Changing a minibinder against Streptomyces barstar

Our target was barstar from Streptomyces, an inhibitor of the ribonuclease barnase. The site on it combined a stretch of beta sheet, the helix beside it and some neighbouring loops.

This was the target's sequence: MTYDPTGPLVVTVDLDGVTDKAGLMDRCARALELPDWFGRNWDALVDCLADHTVWPDGAVERGLLVVVRGWQAYATARSEEWATAREVFAEAADRTPSLTVALALGGSSEQASDQPG

And this was our starting binder, 68 residues long: SKEMKLFEMYYELFKKYVAGGVSVDEGVSFFSAKAERYAKKNGISDEDRARIEKEAYKKLKAEVEAAQ

Structure prediction before any mutation:
């Protein structure tokens, strides 16, 4: 068995086309199905990521894997906000061992030989 | 060694990634405050930390491909 559907629940946050904080918050809220009361700020985001009561059904038992992709344009356009977003993701994962947050590097080609940190 | 311990920390994270059924053809890196704090505490530069993460990924990817 190489794939087990009982592994962690996977949520993809696609930031393709996102170039500001409001867009990032919207994509996170959509992917995680965050409630209408979600504040659109960094503290609210880390709290929701680490709060089992707002996780998708089944994620508490299985673990939650959040895969962030399409981030390179945002990271370039808003480098300070991206640094904060990275800290939010790292803090949430640190607070909640059943949460794993991965940054997809993409199927990068030869044209993307340099990557910002 | 401290570098081997850091490698193992990342290797365990990659095992979770594979268990989620996500492709190993795409590169990934993890938001791991524990790994970053460990590296800083033990004098491992960020460049070396990132290299060690890539090495752990390469090892797991090779094991997945060998098992196919």

Every structure and every binding outcome here came from computation, and none was measured in an experiment.

At the start, a short binder strand and its flanking loops ran along the target strand T100 to A104, making backbone hydrogen bonds from target V101 to L105. The binder's first helix lay near target P8, V10 and L65, and its second met the target helix at D94. Each candidate was made from the best design so far, which we'll call the parent sequence, and compared with it.

1. We began with G20D, in the binder's first helix, where the glycine just grazed target P8 and V10. Predicted affinity decreased, and the change was dropped. The binder could no longer be placed with confidence, so we had no new contacts to read. Probably this close, nonpolar spot left little room for a side chain.

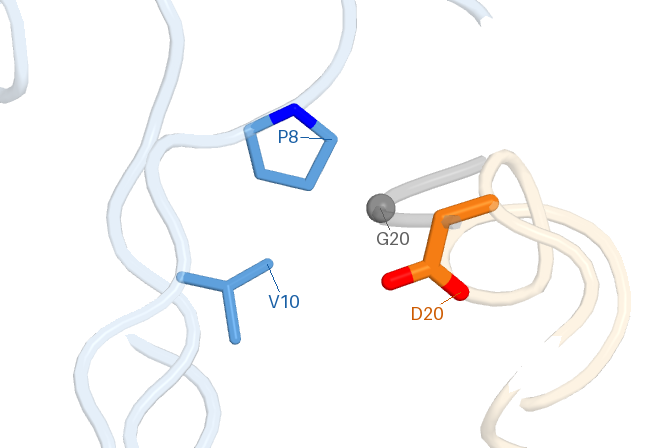
Binder change G20D beside target P8 and V10, with the old side chain in gray, the new one in orange and target residues in blue. Only one of the repeated predictions is pictured each time, with dashes for its possible hydrogen bonds; the text counts only contacts that most of the models share.

2. Next came E26Q, in a binder loop, where the glutamate formed a salt bridge with target R69. Predicted affinity stayed about level, and we kept the parent sequence. The neutral glutamine gave up the bridge and rested against target G106, which suggested that the charge pair was worth little, as is common for salt bridges exposed to water.

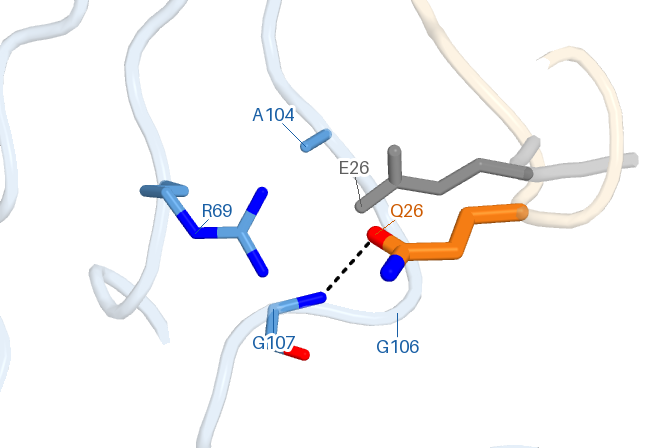
Binder change E26Q with target R69, A104, G106 and G107.

3. In the binder's strand, S29L replaced a serine whose backbone was hydrogen bonded to that of target L103. By the score this was roughly a tie, so the serine stayed. Leucine kept the bond and added contact with target L105. Strand pairing uses main-chain atoms, which may be why either side chain served.

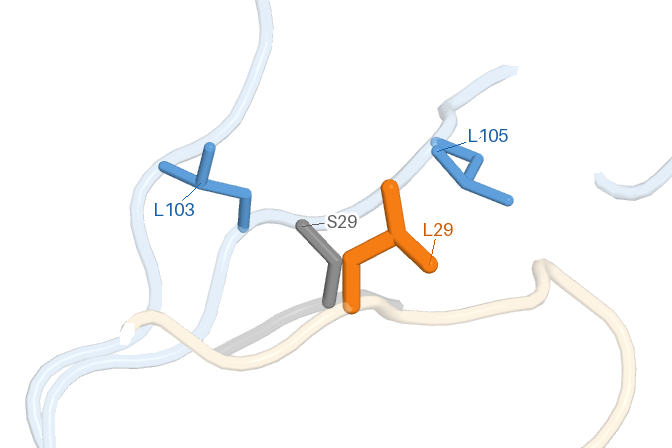
Binder change S29L with target L103 and L105.

4. With E26D we returned to the binder glutamate that paired with target R69. The candidate was predicted to bind about as tightly as the parent sequence and was not adopted. Aspartate, with the same charge but one carbon shorter, lost the bridge and only brushed target L105 and G106. Once more the bridge looked dispensable.

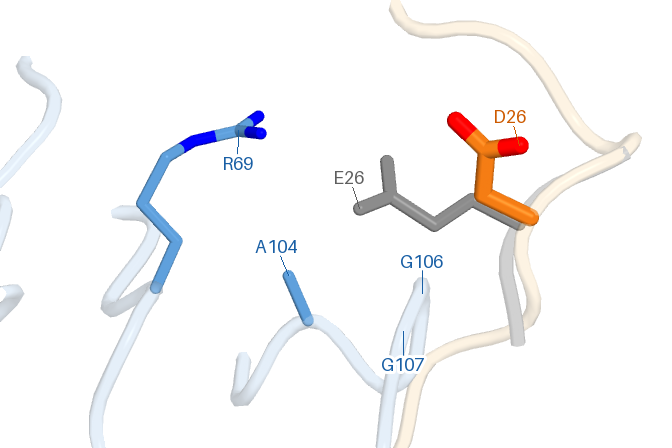
Binder change E26D with target R69, A104, G106 and G107.

5. Back in the first helix, A19E replaced an alanine in glancing contact with target D4, G7 and P8. Expected affinity hardly moved, and the parent sequence stood. Glutamate made the same faint contacts, so this position probably sat at the rim, where a charge could remain in water.

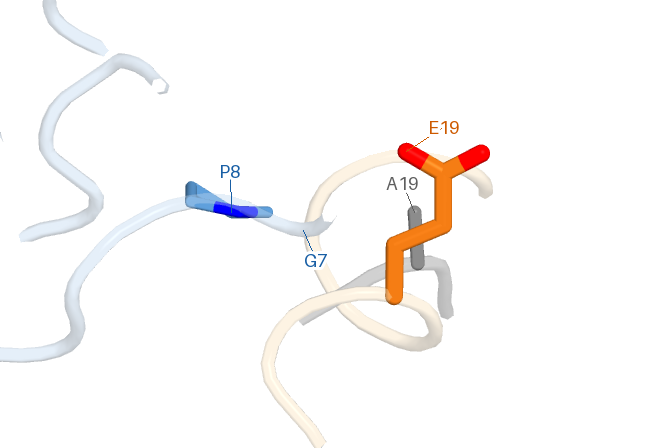
Binder change A19E near target G7 and P8.

6. G27Y put an aromatic ring on a loop glycine that shared a backbone hydrogen bond with target L105. Predicted affinity increased, and this candidate became the parent sequence. Tyrosine kept that bond, added a backbone bond to target G107 and lay against L105. Elsewhere, binder K16, E26 and S29 gained contact with target P8, A104 and L105, respectively. Covering the nonpolar leucine plausibly helped the whole segment settle.

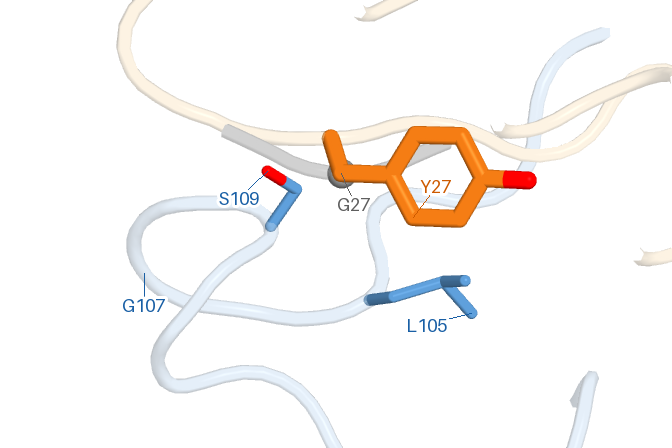
Binder change G27Y with target L105, G107 and S109.

7. S32N changed a loop serine that had no consistent contact with the target. This candidate was predicted to bind far more weakly, and we left it behind. Asparagine only skimmed target V101, while binder V28 lost its contact with target L103. The contacts did not readily explain so large a drop, though the serine may have supported the loop's shape.

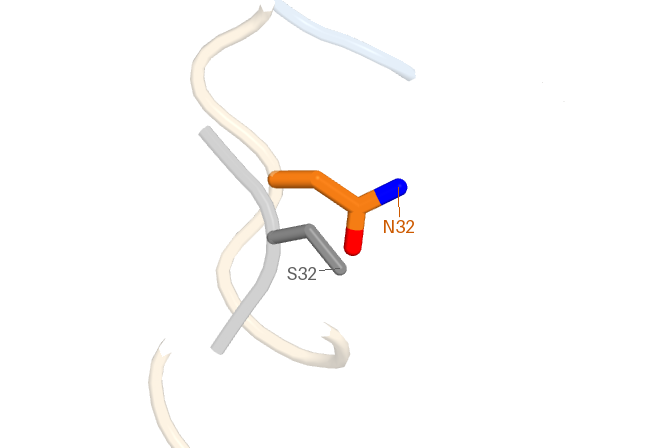
Binder change S32N, with no target residue near enough to be drawn.

8. D25E lengthened an acidic loop residue that lightly touched target G107, S108 and S109. The score was essentially unchanged, so we retained the aspartate. Glutamate grazed only G107, and binder K16 lost its contact with target P8. Apparently neither acid contributed much at this edge of the site.

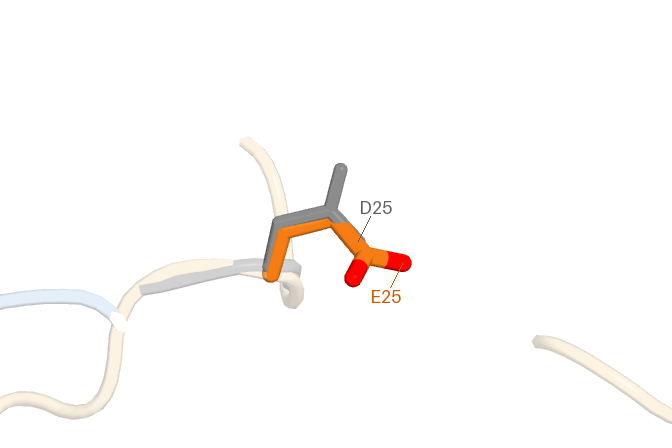
Binder change D25E, shown alone because no target residue lay close enough.

9. Then came V22W, at a loop valine nestled against target V10. Predicted affinity decreased sharply, and the valine stayed. Tryptophan met target V67 in place of V10. Both side chains are hydrophobic, so the likely problem was fit, with the broad ring unable to sit where the compact valine had.

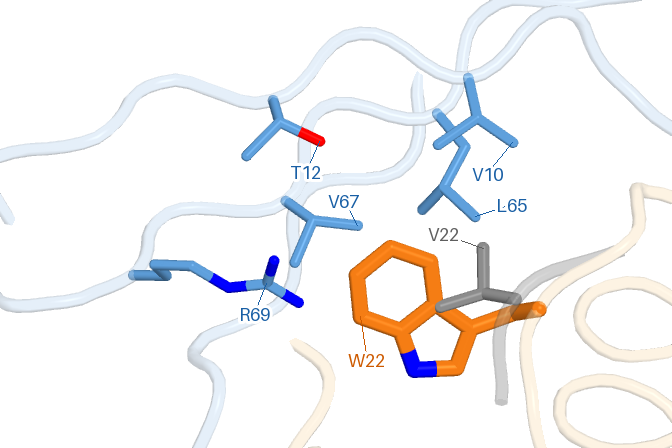
Binder change V22W with target V10, T12, L65, V67 and R69.

10. This candidate carried both F31E and A33R. Binder F31 lay against target R86, F89, A90, V101 and L103, with a backbone hydrogen bond to V101, while A33, in the second helix, touched target D94. Together the changes were expected to enhance affinity, and both entered the parent sequence. Glutamate kept the phenylalanine's contacts and added a salt bridge to R86. Arginine stretched along target A90, E91 and D94, forming a salt bridge with E91 and a hydrogen bond to the backbone of E87. Binder K16 lost contact with target P8. Matching the charges on the target helix probably helped, but we could not divide the credit from this candidate alone.

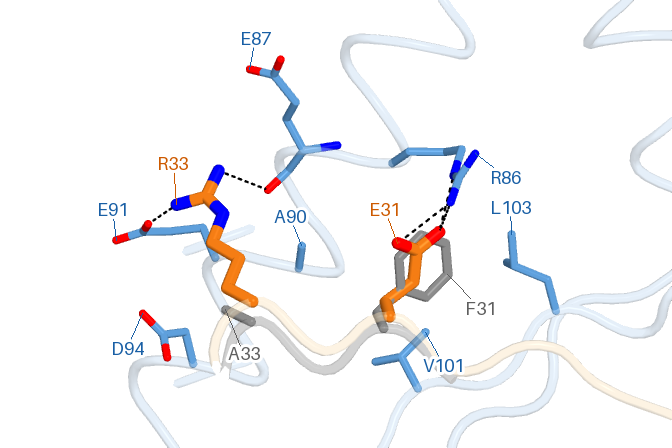
Binder changes F31E and A33R with target R86, E87, A90, E91, D94, V101 and L103.

11. V28K altered the binder's strand, where valine sat against target A102, L103 and A104. The candidate was far inferior by the score and was discarded. Lysine kept L103 and A104 but traded A102 for target V67. Binder E31 also lost contact with target F89, although E26 gained contact and a hydrogen bond with target G106. The likely cost was holding a long, charged side chain against a nonpolar patch.

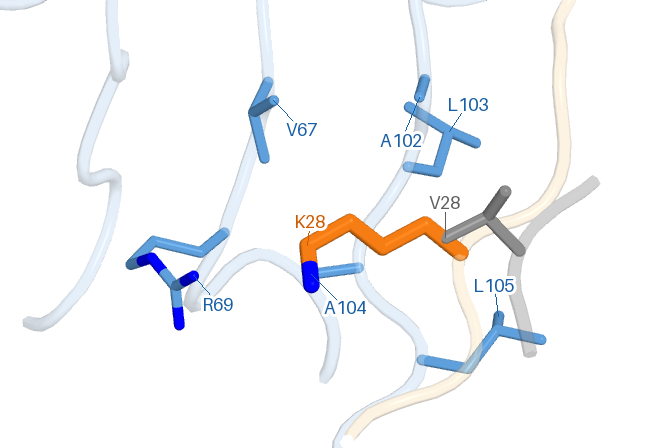
Binder change V28K with target V67, R69 and A102 to L105.

12. L13S and G20I came together in the first helix. The leucine had only a light touch on target T100, as did the glycine on target G7, P8 and V10. We saw a large decrease in predicted affinity and kept neither change. No reliable bound arrangement emerged. Isoleucine may have crowded the target, or serine may have destabilized the helix, and this pair could not tell us which.

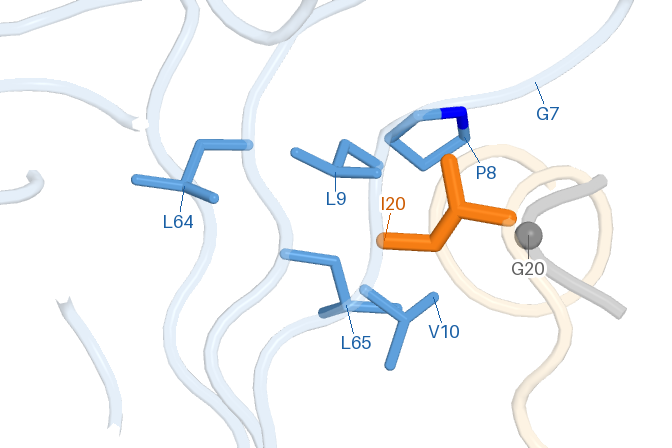
Binder change G20I, with the candidate laid onto the parent sequence's pose, near target G7, P8, L9, V10, L64 and L65.

13. R33G removed the arginine that lay along target A90, E91 and D94, bridging to E91 and bonding to the backbone of E87. The change was expected to reduce affinity, so arginine remained. Glycine offered just a hydrogen bond from its backbone to D94. New contacts from binder Y17 to target L65 and A102, and from binder Y27 to target S109, did not make up the difference. Arginine's reach probably mattered, though glycine also tends to loosen a helix.

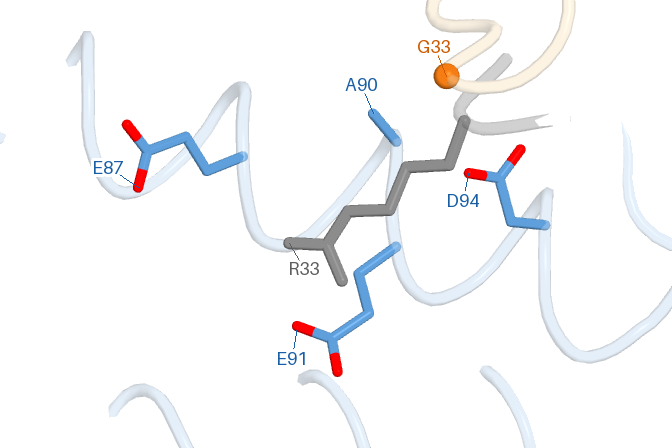
Binder change R33G with target E87, A90, E91 and D94.

14. G20L, made on its own, replaced the glycine that skirted target G7, P8 and V10. The binder was predicted to bind much more weakly, and the parent sequence was retained. Again its position on the target was uncertain. Every candidate with a side chain here, charged or nonpolar, had fared badly, which pointed to a lack of space.

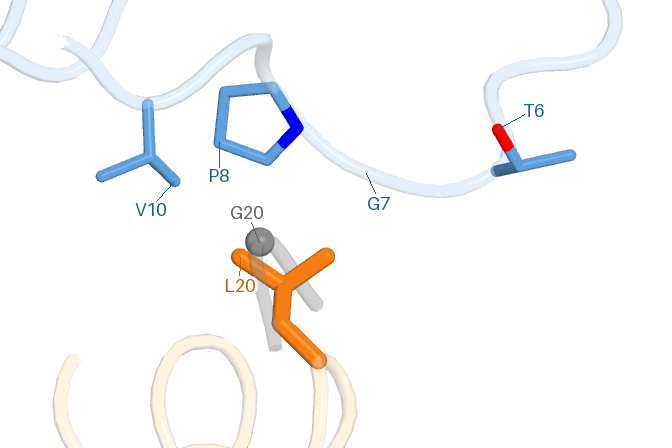
Binder change G20L with target T6, G7, P8 and V10.

15. E26W replaced the loop glutamate, which by now touched target A104 as well as contacting and pairing with R69. By the score the candidate was inferior, and it went no further. Tryptophan leaned on target R69 and G107, without the bridge or the A104 contact. Since glutamine and aspartate had lost the bridge harmlessly in an earlier parent sequence, bulk or the lost A104 contact seemed the likelier cause.

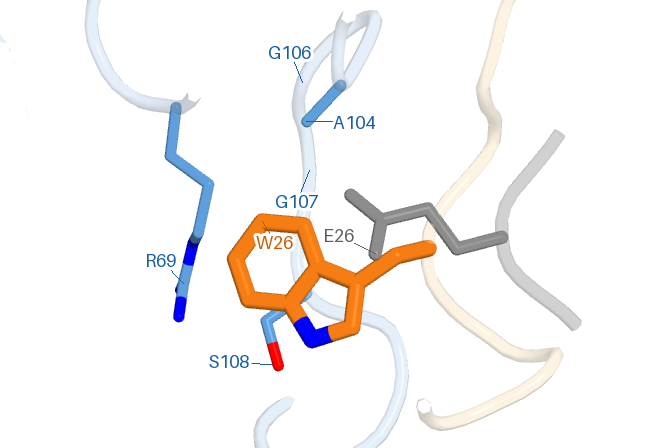
Binder change E26W with target R69, A104, G106, G107 and S108.

16. In the first helix, K16L replaced a lysine that made only marginal contact with target P8, L65, P97 and T100. This candidate was predicted to bind more tightly and took over as the parent sequence. Leucine settled against P8 and T100. A nonpolar, helix-friendly side chain probably suited the proline ring and the threonine methyl better than a flexible, charged one.

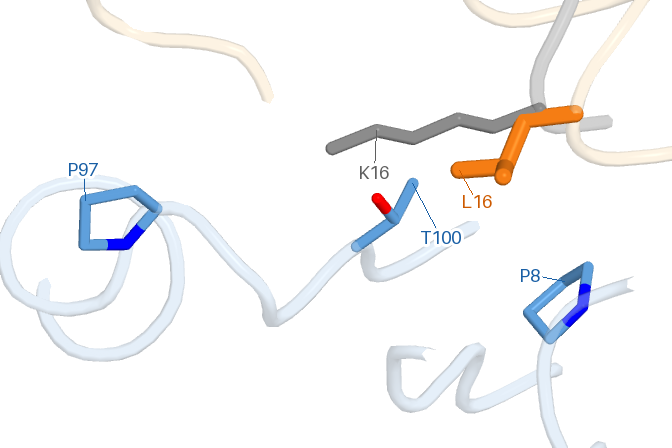
Binder change K16L with target P8, P97 and T100.

17. Y27L was paired with E31M. The tyrosine lay on target L105 and bonded to its backbone. The glutamate contacted target R86, A90, V101 and L103, with a salt bridge to R86 and a backbone bond to V101. Predicted affinity was about the same, and neither change was carried forward. The new residues preserved all of those interactions except the salt bridge. Unless opposing effects cancelled, side-chain fit and backbone pairing seemed more important than the ring or the charge.

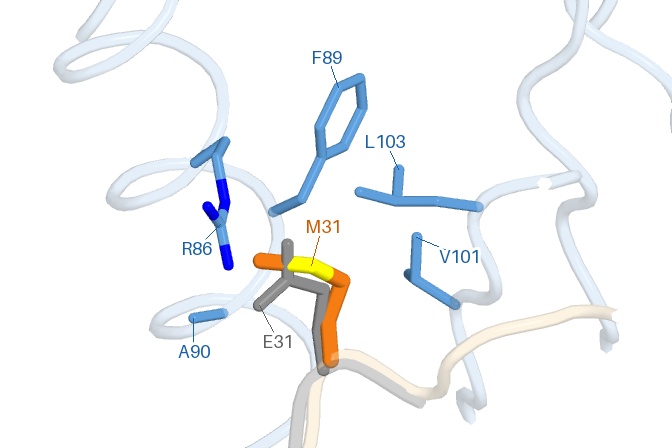
Binder change E31M with target R86, F89, A90, V101 and L103.

18. Y27I and R33I replaced the tyrosine that covered and bonded to target L105, and the arginine that in this parent sequence rested on target A90, E91 and D94. The pair was expected to reduce affinity greatly and was rejected. The binder shifted, leaving I27 without a lasting contact and I33 against target R86, F89 and L103. Binder V22, E26 and V28 lost their respective contacts with target V10, A104 and A102. Meanwhile binder Y17 reached target L65 and A102, and binder S29 formed a backbone bond with target L105. Isoleucine branches close to the backbone and may have disturbed the strand's alignment, but neither change could be blamed alone.

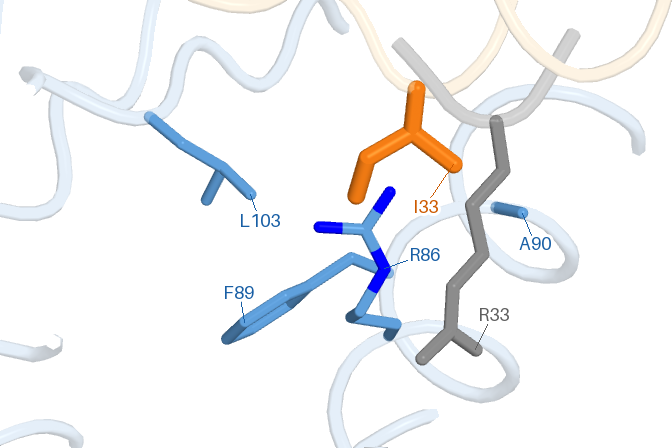
Binder change R33I, with the previous binder laid onto the new pose, near target R86, F89, A90 and L103.

The best design overall was candidate 16, which carried K16L, G27Y, F31E and A33R. It was far superior to the start by the score, and its interface was predicted with confidence.

Here was its sequence: SKEMKLFEMYYELFKLYVAGGVSVDEYVSFESRKAERYAKKNGISDEDRARIEKEAYKKLKAEVEAAQ

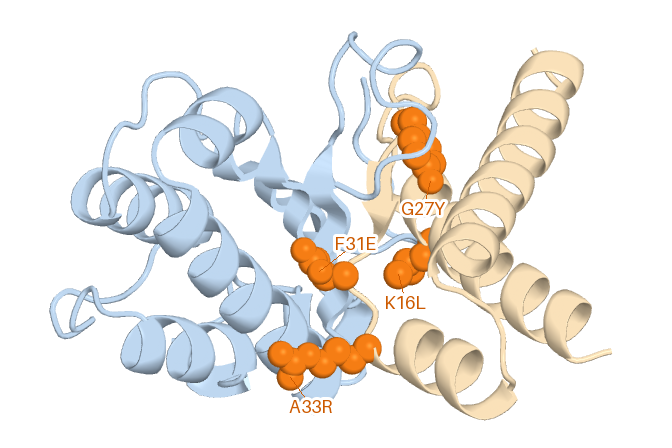
The whole final complex, with the target in pale blue, the binder in pale orange and the side chains that differ from the start as orange spheres.

So what did this target want from a binder? The predictions favored an extended segment paired with the target's backbone, with binder positions 27, 29 and 31 bonding to target L105, L103 and V101. Around it they favored compact nonpolar side chains: binder V28 on target A102 to A104, V22 on target V10, and L16 on target P8 and T100. Binder position 27 did well with a side chain that covered L105, either tyrosine or, in a paired change, leucine.

Against the target helix, the predictions favored a long side chain at binder position 31, glutamate or apparently methionine, together with arginine at 33. Binder F30, on target T100 and A102, and binder R37, bridging to target D94, also belonged to the interface but were never varied. Binder positions 19, 25, 26 and 29 tolerated modest changes without gain. What the predictions argued against, on the binder, was a side chain at G20, tryptophan at 22 or 26, lysine at 28, asparagine in place of S32, glycine at 33, and isoleucines at 27 and 33 together.